# Binding a helical surface of a Spo0A domain

A binder for this site has to cover exposed hydrophobic side chains while accommodating the charges beside them. The target is a sporulation initiation factor Spo0A C-terminal domain-containing protein from Eubacteriales. Its helices present Y12, F93, F100, L101 and F102 alongside acidic E15, D89 and E90 and basic R86.

Target sequence: MSTVSNRAINDYLSEVGIYHSSRAYEFLLIGIRAILDGAVDRYRAGAIYDYVANQAGVKSDQVDRAIRQAIRKTASPISNKEFLIRAADELKFTADANAFLFAGPSESSG

Starting binder: DILNFYIRFLERLYRRVKELIEENGGNEELTKEAEKLYKRTKILIHKYIEAGNYDGVRRVLEDFVFSLEKIIEKVRSQSS

Predicted complex (target, then binder):
């Protein structure tokens, strides 16, 4: 069960240079969420693209291409699969660390 | 830039720990410990990202979280 918010995913994407106005944004949000929720095998890029394509109503080729184009514009261009797995892992780690350290449902009271 | 993501994460945790210290009566020693840890960790994260060593980044982040947990334990146990 993932506790990572869509806001956290958006913040991650923004920091790497991918904004919600980008064509790939929706695909990345869906893909990262799917990995976090365990809805797809994170080690099978084709499975990720198929899932995202089904959710977004497009073809898997379009998902692959749009994500590749967006990642190519970032400061550290890596493979689509590596980007998605790293994003999910870092988002999970940072969310888990916050929960672990502060152990409370009122995290917004800060 | 992914460096900013990590720096913001470090800063967010550091700020929350400082707030916790102040909420529990303040403690200059623990505040200095947290600050030293935060500054050192930023340097290490910067170095590992520059080297492309993401296993090192993860290890440094884990060590940072663990060290903050120890500070938090001390804060929650202080009686004066």
């Amino acid at each position: 069960m993932s506790t990572v918010s869509n806001r956290a995913i958006n913040d991650y994407l923004s920091e790497v240079g991918i904004y919600h106005s980008s064509r790939a944004y929706e695909f990345l949000l869906i893909g990262i969420r799917a990995i976090l929720d365990g809805a797809v095998d994170r080690y099978r890029a084709g499975a990720i693209y198929d899932y995202v394509a089904n959710q977004a109503g497009v073809k898997s080729d379009q998902v692959d291409r749009a994500i590749r184009q967006a990642i190519r514009k970032t400061a550290s261009p890596i493979s689509n699969k590596e980007f998605l797995i790293r994003a999910a892992d870092e988002l999970k780690f940072t969310a888990d660390a916050n929960a672990f350290l502060f152990a409370g449902p009122s995290e917004s009271s800060g | 830039d992914i460096l900013n993501f990590y720096i913001r994460f470090l800063e967010r945790l550091y700020r929350r720990v400082k707030e916790l210290i102040e909420e529990n009566g303040g403690n200059e020693e623990l505040t200095k410990e947290a600050e030293k840890l935060y500054k050192r960790t930023k340097i290490l994260i910067h170095k590992y990202i520059e080297a492309g060593n993401y296993d090192g980044v993860r290890r440094v982040l884990e060590d940072f979280v663990f060290s903050l947990e120890k500070i938090i334990e001390k804060v929650r146990s202080q009686s004066s």

The binder is an 80-residue miniprotein that meets the target mainly through its first and third helices. All structures and effects described here come from computational prediction, not from measurement. Each round modifies the running best, and residues belong to the binder unless identified as the target's.

## Helix 1 and the rim of the site

Round 1 makes the substitution R12S in helix 1, where the arginine has no lasting contact with the target. What this variant is predicted to do to binding is improve it, so it becomes the running best. Serine makes no lasting contact either, and neighboring L13 loses touch with target N98. The contacts do not explain the gain.

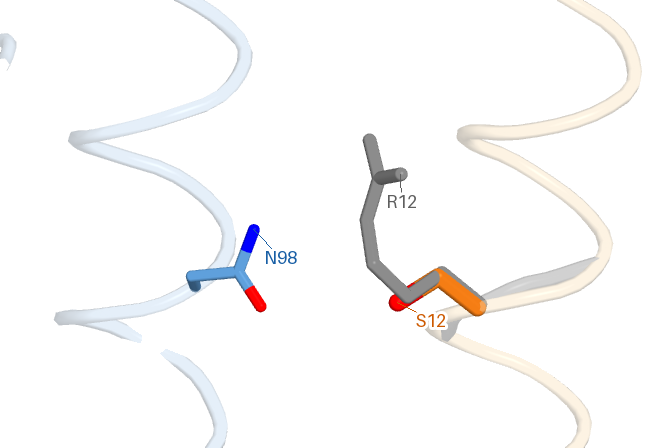
R12S near target N98, with the old side chain in gray, the new one in orange and target residues in blue. The close-ups each come from a single predicted structure, whose polar contacts are dashed; the text counts only contacts that most of the models share.

Round 2 combines D1S, R16G and E69K. D1 shares a backbone hydrogen bond with target E15, R16 hydrogen-bonds to target N98 and rests on target F102, and E69 lies against target F100 and L101. With these substitutions, engagement is predicted to be enhanced, and all three are carried forward.

S1 adds a second hydrogen bond to target E15, G16 only grazes target F102, and K69 keeps its packing while hydrogen-bonding to the backbone of target F100. Removing a negative charge beside a glutamate may help, as may offering lysine to a backbone carbonyl, but the credit cannot be divided.

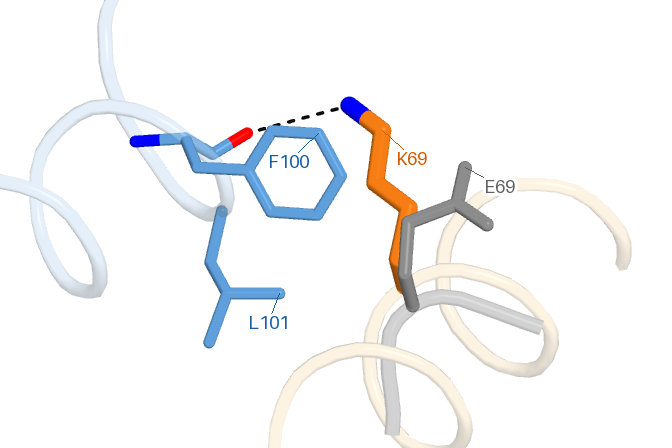
E69K beside target F100 and L101.

Round 3 tries N4G, where the asparagine just brushes target E15. I'd call it neutral for predicted binding, and the running best stands. Glycine is equally peripheral, although F5 gains a backbone hydrogen bond to target E15. The asparagine side chain seems to contribute little.

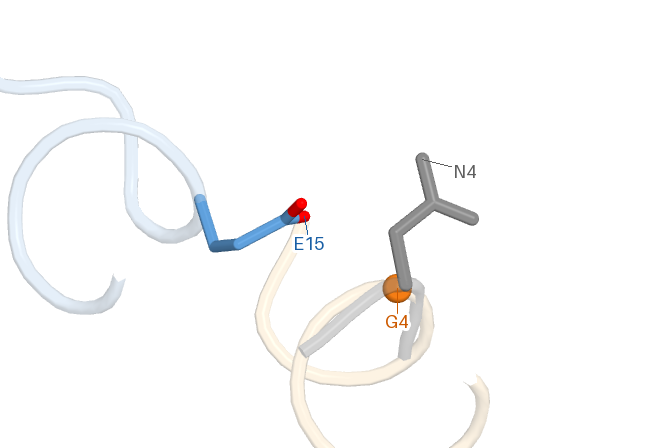
N4G beside target E15.

## The central face around target F93

Round 4 introduces F9L, G16L and L61Y. F9 covers target F93, T94 and A97, G16 grazes target F102, and L61, in helix 3, leans on target F93. Relative to the running best, the variant sharply reduces predicted binding and is dropped.

L9 retains only target T94, L16 reaches target F102, and Y61 spreads over target F93, T94 and A97 while hydrogen-bonding to target N98. Meanwhile, I2 loses target Y12 and V17 loses target F102. The tyrosine may disturb how the helices sit, though it is not tested alone.

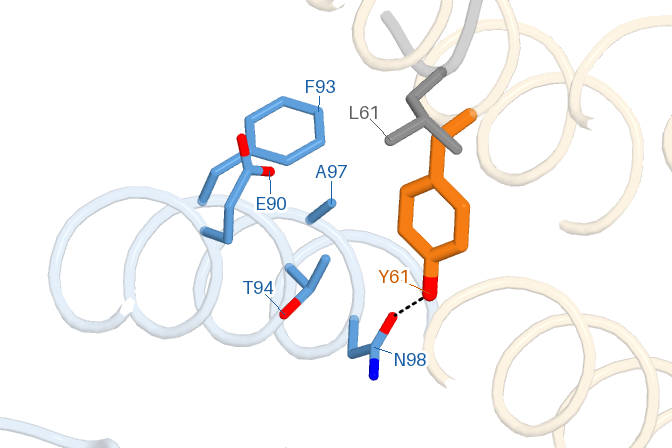
L61Y among target E90, F93, T94, A97 and N98.

Round 5 tests R58L. The arginine forms a salt bridge with target E90 and lies against target F93. If the binder takes on this substitution, its engagement will likely be impaired, so R58 stays. Leucine maintains neither contact. Arginine probably suits this spot because its long stem can cover an aromatic ring while its charged tip reaches a carboxylate.

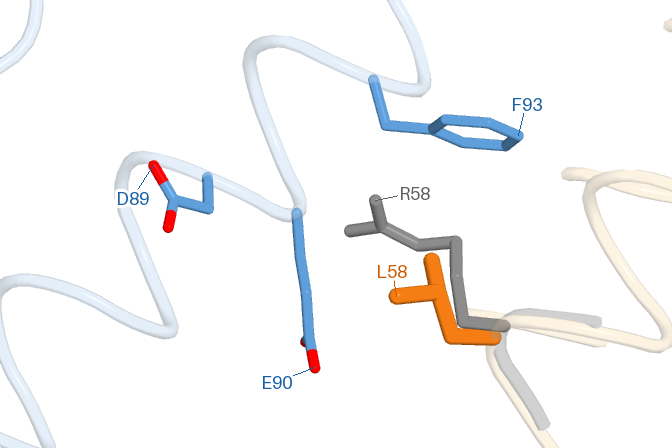
R58L near target D89, E90 and F93.

Round 6 makes L13I, where leucine touches target N98 and L101 in this comparison. I'd call it neutral in the prediction, and it is not adopted. Isoleucine keeps both contacts, though L68 loses target L101. The position appears to accept either branching pattern in an aliphatic side chain of this size.

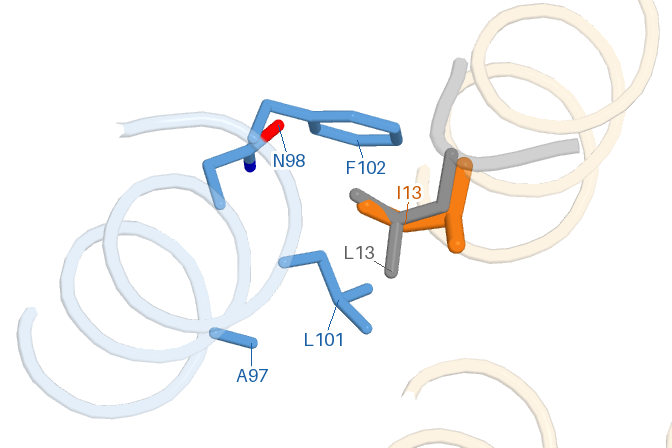
L13I near target A97, N98, L101 and F102.

## The N-terminus and the acidic residues

Round 7 combines S1R, N4H and L61Y. S1 hydrogen-bonds to target E15, N4 brushes that same residue, and L61 rests on target F93. The computed effect on binding is a large reduction, and the variant is discarded.

R1 loses the hydrogen bonds, H4 stays peripheral, and Y61 touches only target F93, while F9 loses target A97. Both variants containing L61Y fare badly, which suggests crowding at the center, but the disrupted N-terminus could also be responsible here.

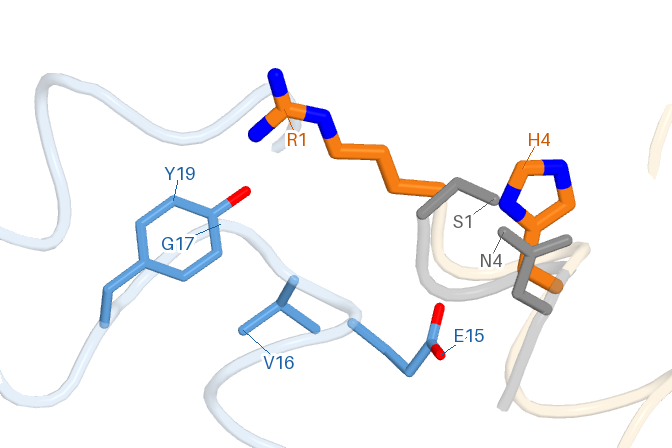
S1R and N4H near target E15, V16, G17 and Y19.

Round 8 brings F5Y, Y6Q, I49Q and Y54R. F5 sits among target Y12, E15, L91 and T94, and Y6 both lies against and hydrogen-bonds to target E90. I49, in helix 2, is away from the interface, and Y54 skims target R86. Engagement is predicted to be enhanced, and all four substitutions enter the running best.

Y5 gives up target L91 but hydrogen-bonds to target T94, Q6 keeps the bond to target E90, and Q49 remains out of contact. R54 settles against target R86 despite their like charges, and I2 shifts from target Y12 to target R86. The added hydroxyl bond is a plausible benefit, though nothing isolates it.

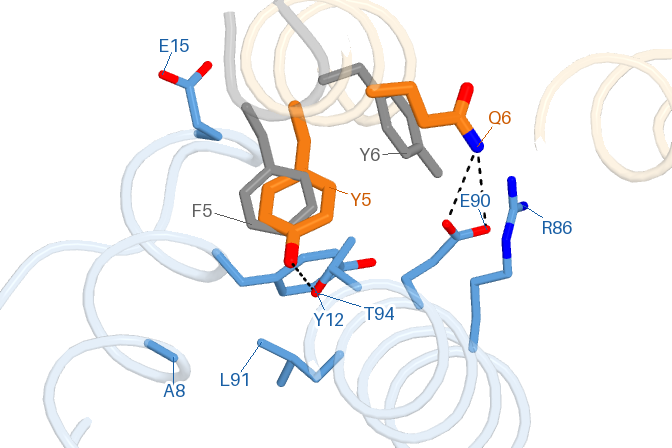
F5Y and Y6Q near target Y12, E15, R86, E90, L91 and T94.

Round 9 tries Y5M, R58D and E62Q. Y5 contacts target Y12, E15 and T94, R58 pairs with target E90 and covers target F93, and E62 also touches target F93. I'd call this set a heavy loser for predicted binding, and it is set aside.

M5 loses target T94, Q62 keeps target F93, and D58 makes no lasting contact. Q6 also loses its hydrogen bond. Replacing the partner of target E90 with another acid is a likely cause, consistent with round 5.

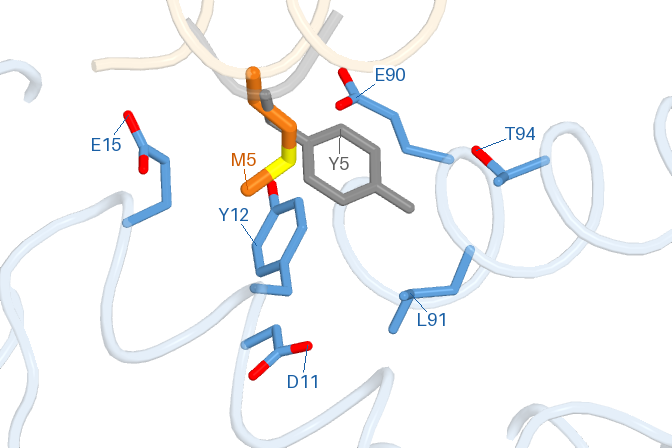
Y5M near target Y12, E15, E90, L91 and T94.

Round 10 makes Y5H, E62R, I72F and R76D. Y5 hydrogen-bonds to target T94, E62 touches target F93, I72 spans target L101 and F102, and R76 has no regular partner. What the variant does to modelled binding is reduce it greatly, so the running best is unchanged.

H5 hydrogen-bonds to target E15 and T94, R62 hardly reaches target F93, and D76 remains unengaged. F72 keeps only target F102, which V17 loses. The extra hydrogen bonding may be outweighed by poorer hydrophobic packing.

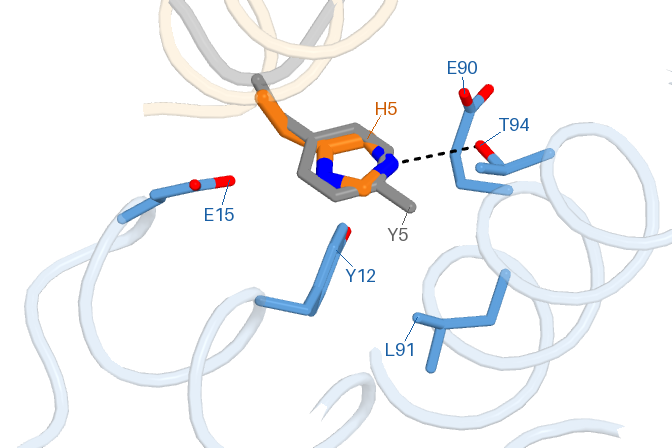
Y5H among target Y12, E15, E90, L91 and T94.

Round 11 combines Q6A, R8M and R58N. Q6 hydrogen-bonds to target E90, while R8 and R58 form salt bridges with target E15 and E90, respectively. Engagement will likely be severely impaired, and the variant is rejected. A6 and N58 fall out of contact, and M8 touches target E15 without a charge to offer. Both glutamates lose polar partners, which probably accounts for the drop.

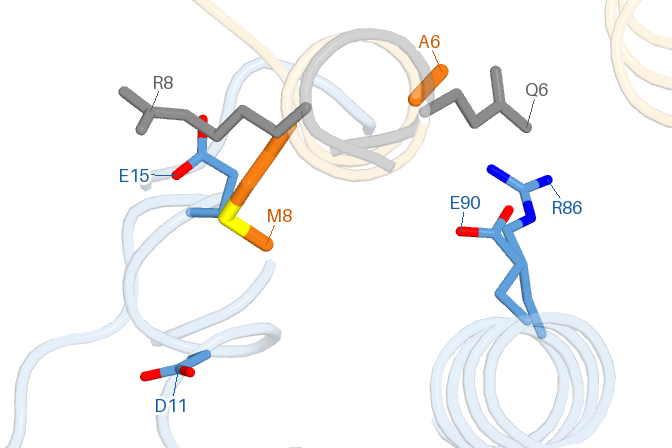
R8M and Q6A near target D11, E15, R86 and E90.

## Packing along helices 1 and 3

Round 12 introduces Y5F, F9L, E35N and R59A. Y5 bonds to target T94 and F9 covers target F93, T94 and A97, while E35 and R59 have no consistent contacts. I'd call the combination neutral for computed binding, and it is not kept.

F5 trades target T94 for target E90, L9 loses target A97, and N35 and A59 remain unengaged. New contacts from I2, N4 and V65 may compensate. The Y5 hydroxyl thus seems dispensable here, and F9L alone is unlikely to explain round 4.

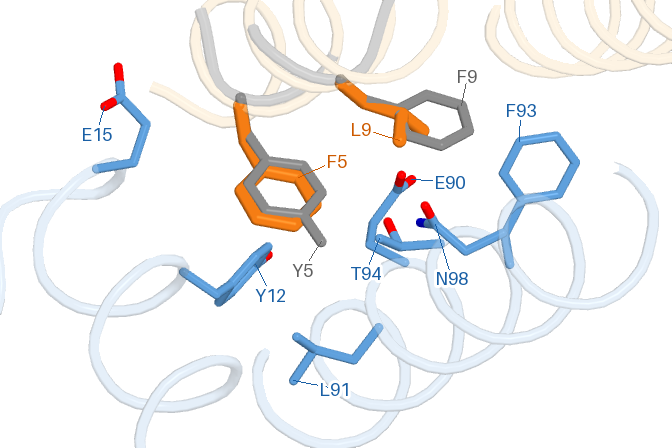
Y5F and F9L near target Y12, E15, E90, F93 and T94.

Round 13 tests R8K, L61M and K69G. R8 pairs with target E15, L61 rests on target F93, and K69 contacts target F100 and L101. What this does to predicted binding is essentially nothing, and the running best stays.

K8 preserves the salt bridge, and M61 keeps target F93, which V65 now also reaches. G69 loses the hydrogen bond and most of the packing. Conservative replacements seem acceptable at 8 and 61, and the K69 bond appears unnecessary in this combination.

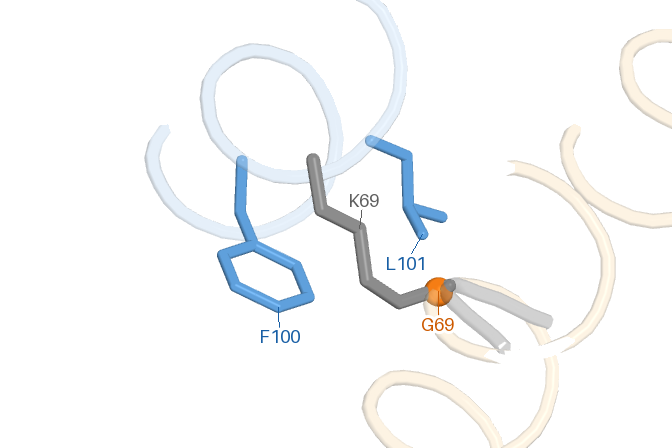
K69G beside target F100 and L101.

Round 14 makes S1A, V17S and E62R. S1 shares a backbone hydrogen bond with target E15, V17 touches target F102, and E62 lies against target F93. Engagement is expected to be strongly impaired, so none is adopted.

A1 loses the hydrogen bond and S17 scarcely reaches target F102, while R62 still contacts target F93. Loosening both ends of helix 1 may be costly. However, E62R also appears in round 10 and cannot be ruled out.

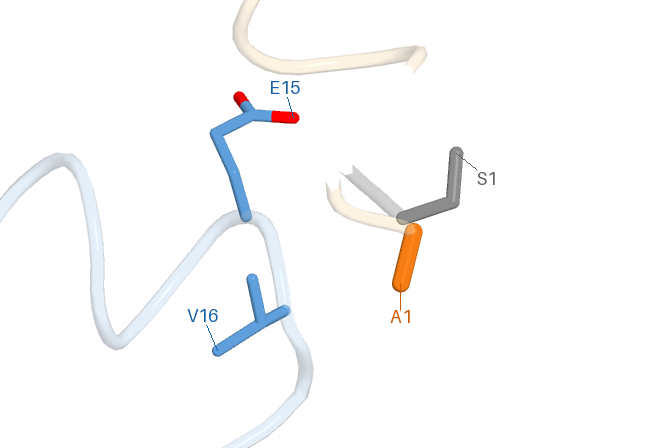
S1A near target E15 and V16.

## The hydrophobic patch around target F100 and L101

Round 15 tries F66W, where phenylalanine lies against target F100. I'd call it neutral for predicted binding, and F66 stays. Tryptophan makes the same contact, suggesting that there is room for a larger ring but little more for it to cover.

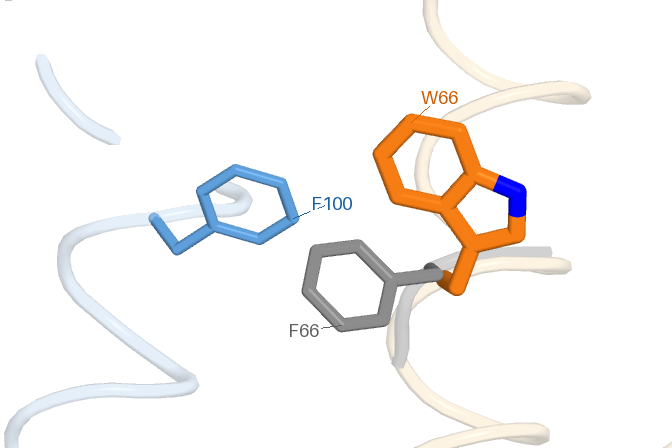
F66W beside target F100.

Round 16 combines Q6H, R58I, V65W and I72W. Q6 and R58 engage target E90, V65 fits against target A97, F100 and L101, and I72 spans target L101 and F102. The variant greatly reduces predicted binding and is dropped. The model cannot place it reliably, so its contacts are unknown. Crowding by two tryptophans and loss of the salt bridge are both plausible causes.

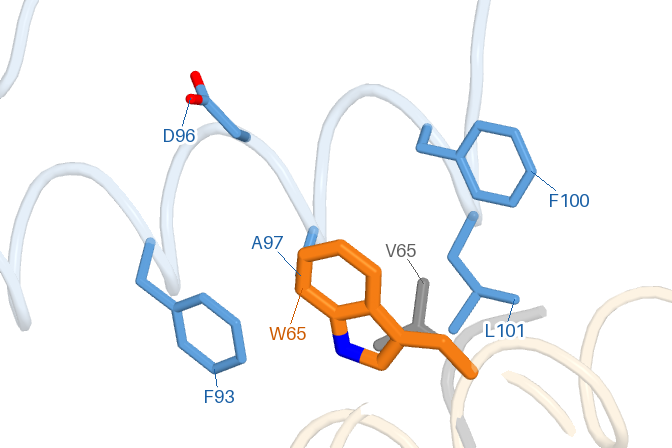
V65W near target F93, D96, A97, F100 and L101.

Round 17 introduces Q6F, L13Y and L68I. Q6 hydrogen-bonds to target E90, while both leucines contact target L101. If the binder takes on this set, its engagement will likely be badly impaired, and it too is discarded. Again the binding orientation is uncertain. Phenylalanine cannot donate the hydrogen bond and tyrosine may be too bulky at 13, but these remain inferences.

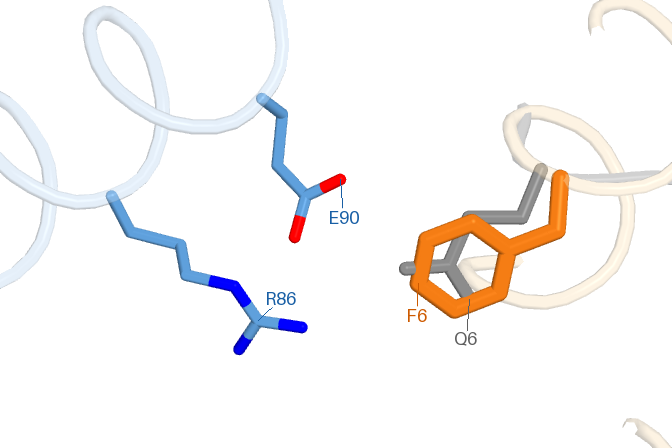
Q6F near target R86 and E90, with the variant overlaid on the earlier design's pose.

## What the target wants

The best design overall comes from round 8 and carries D1S, F5Y, Y6Q, R12S, R16G, I49Q, Y54R and E69K. It is predicted to bind far better than the start, with a confidently modelled interface.

Final binder: SILNYQIRFLESLYRGVKELIEENGGNEELTKEAEKLYKRTKILIHKYQEAGNRDGVRRVLEDFVFSLKKIIEKVRSQSS

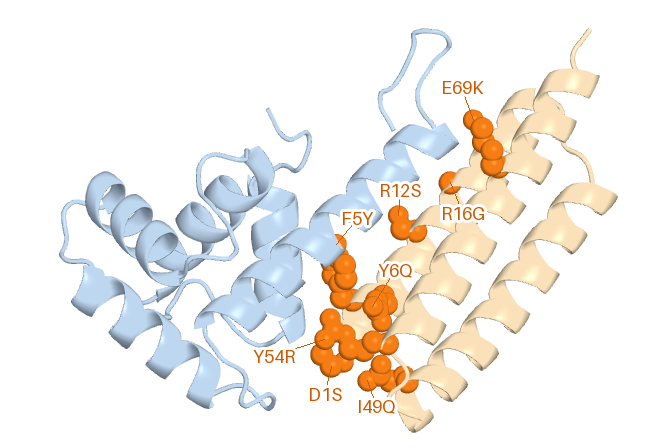
The final complex, with the target in pale blue, the binder in pale orange and side chains that differ from the start as orange spheres.

The predictions favor polar partners for the target's glutamates. The clearest case is R58, which reaches both target E90 and F93 and is the only residue whose replacement alone lowers predicted binding. Combined substitutions also support a hydrogen-bond donor at 6 for target E90, with arginine or lysine at 8 and serine at 1 for target E15.

For the hydrophobic surface, they favor phenylalanine or tyrosine at 5, phenylalanine or leucine at 9, leucine or isoleucine at 13, and leucine or methionine at 61. V17, V65, L68 and I72 complete the cover over target A97 and F100 to F102, while position 66 accepts either large ring tested.

They argue most directly against losing R58. Aromatic bulk at 13, 61, 65 or 72 and replacement of E62 also look best avoided, although these changes appear only alongside others.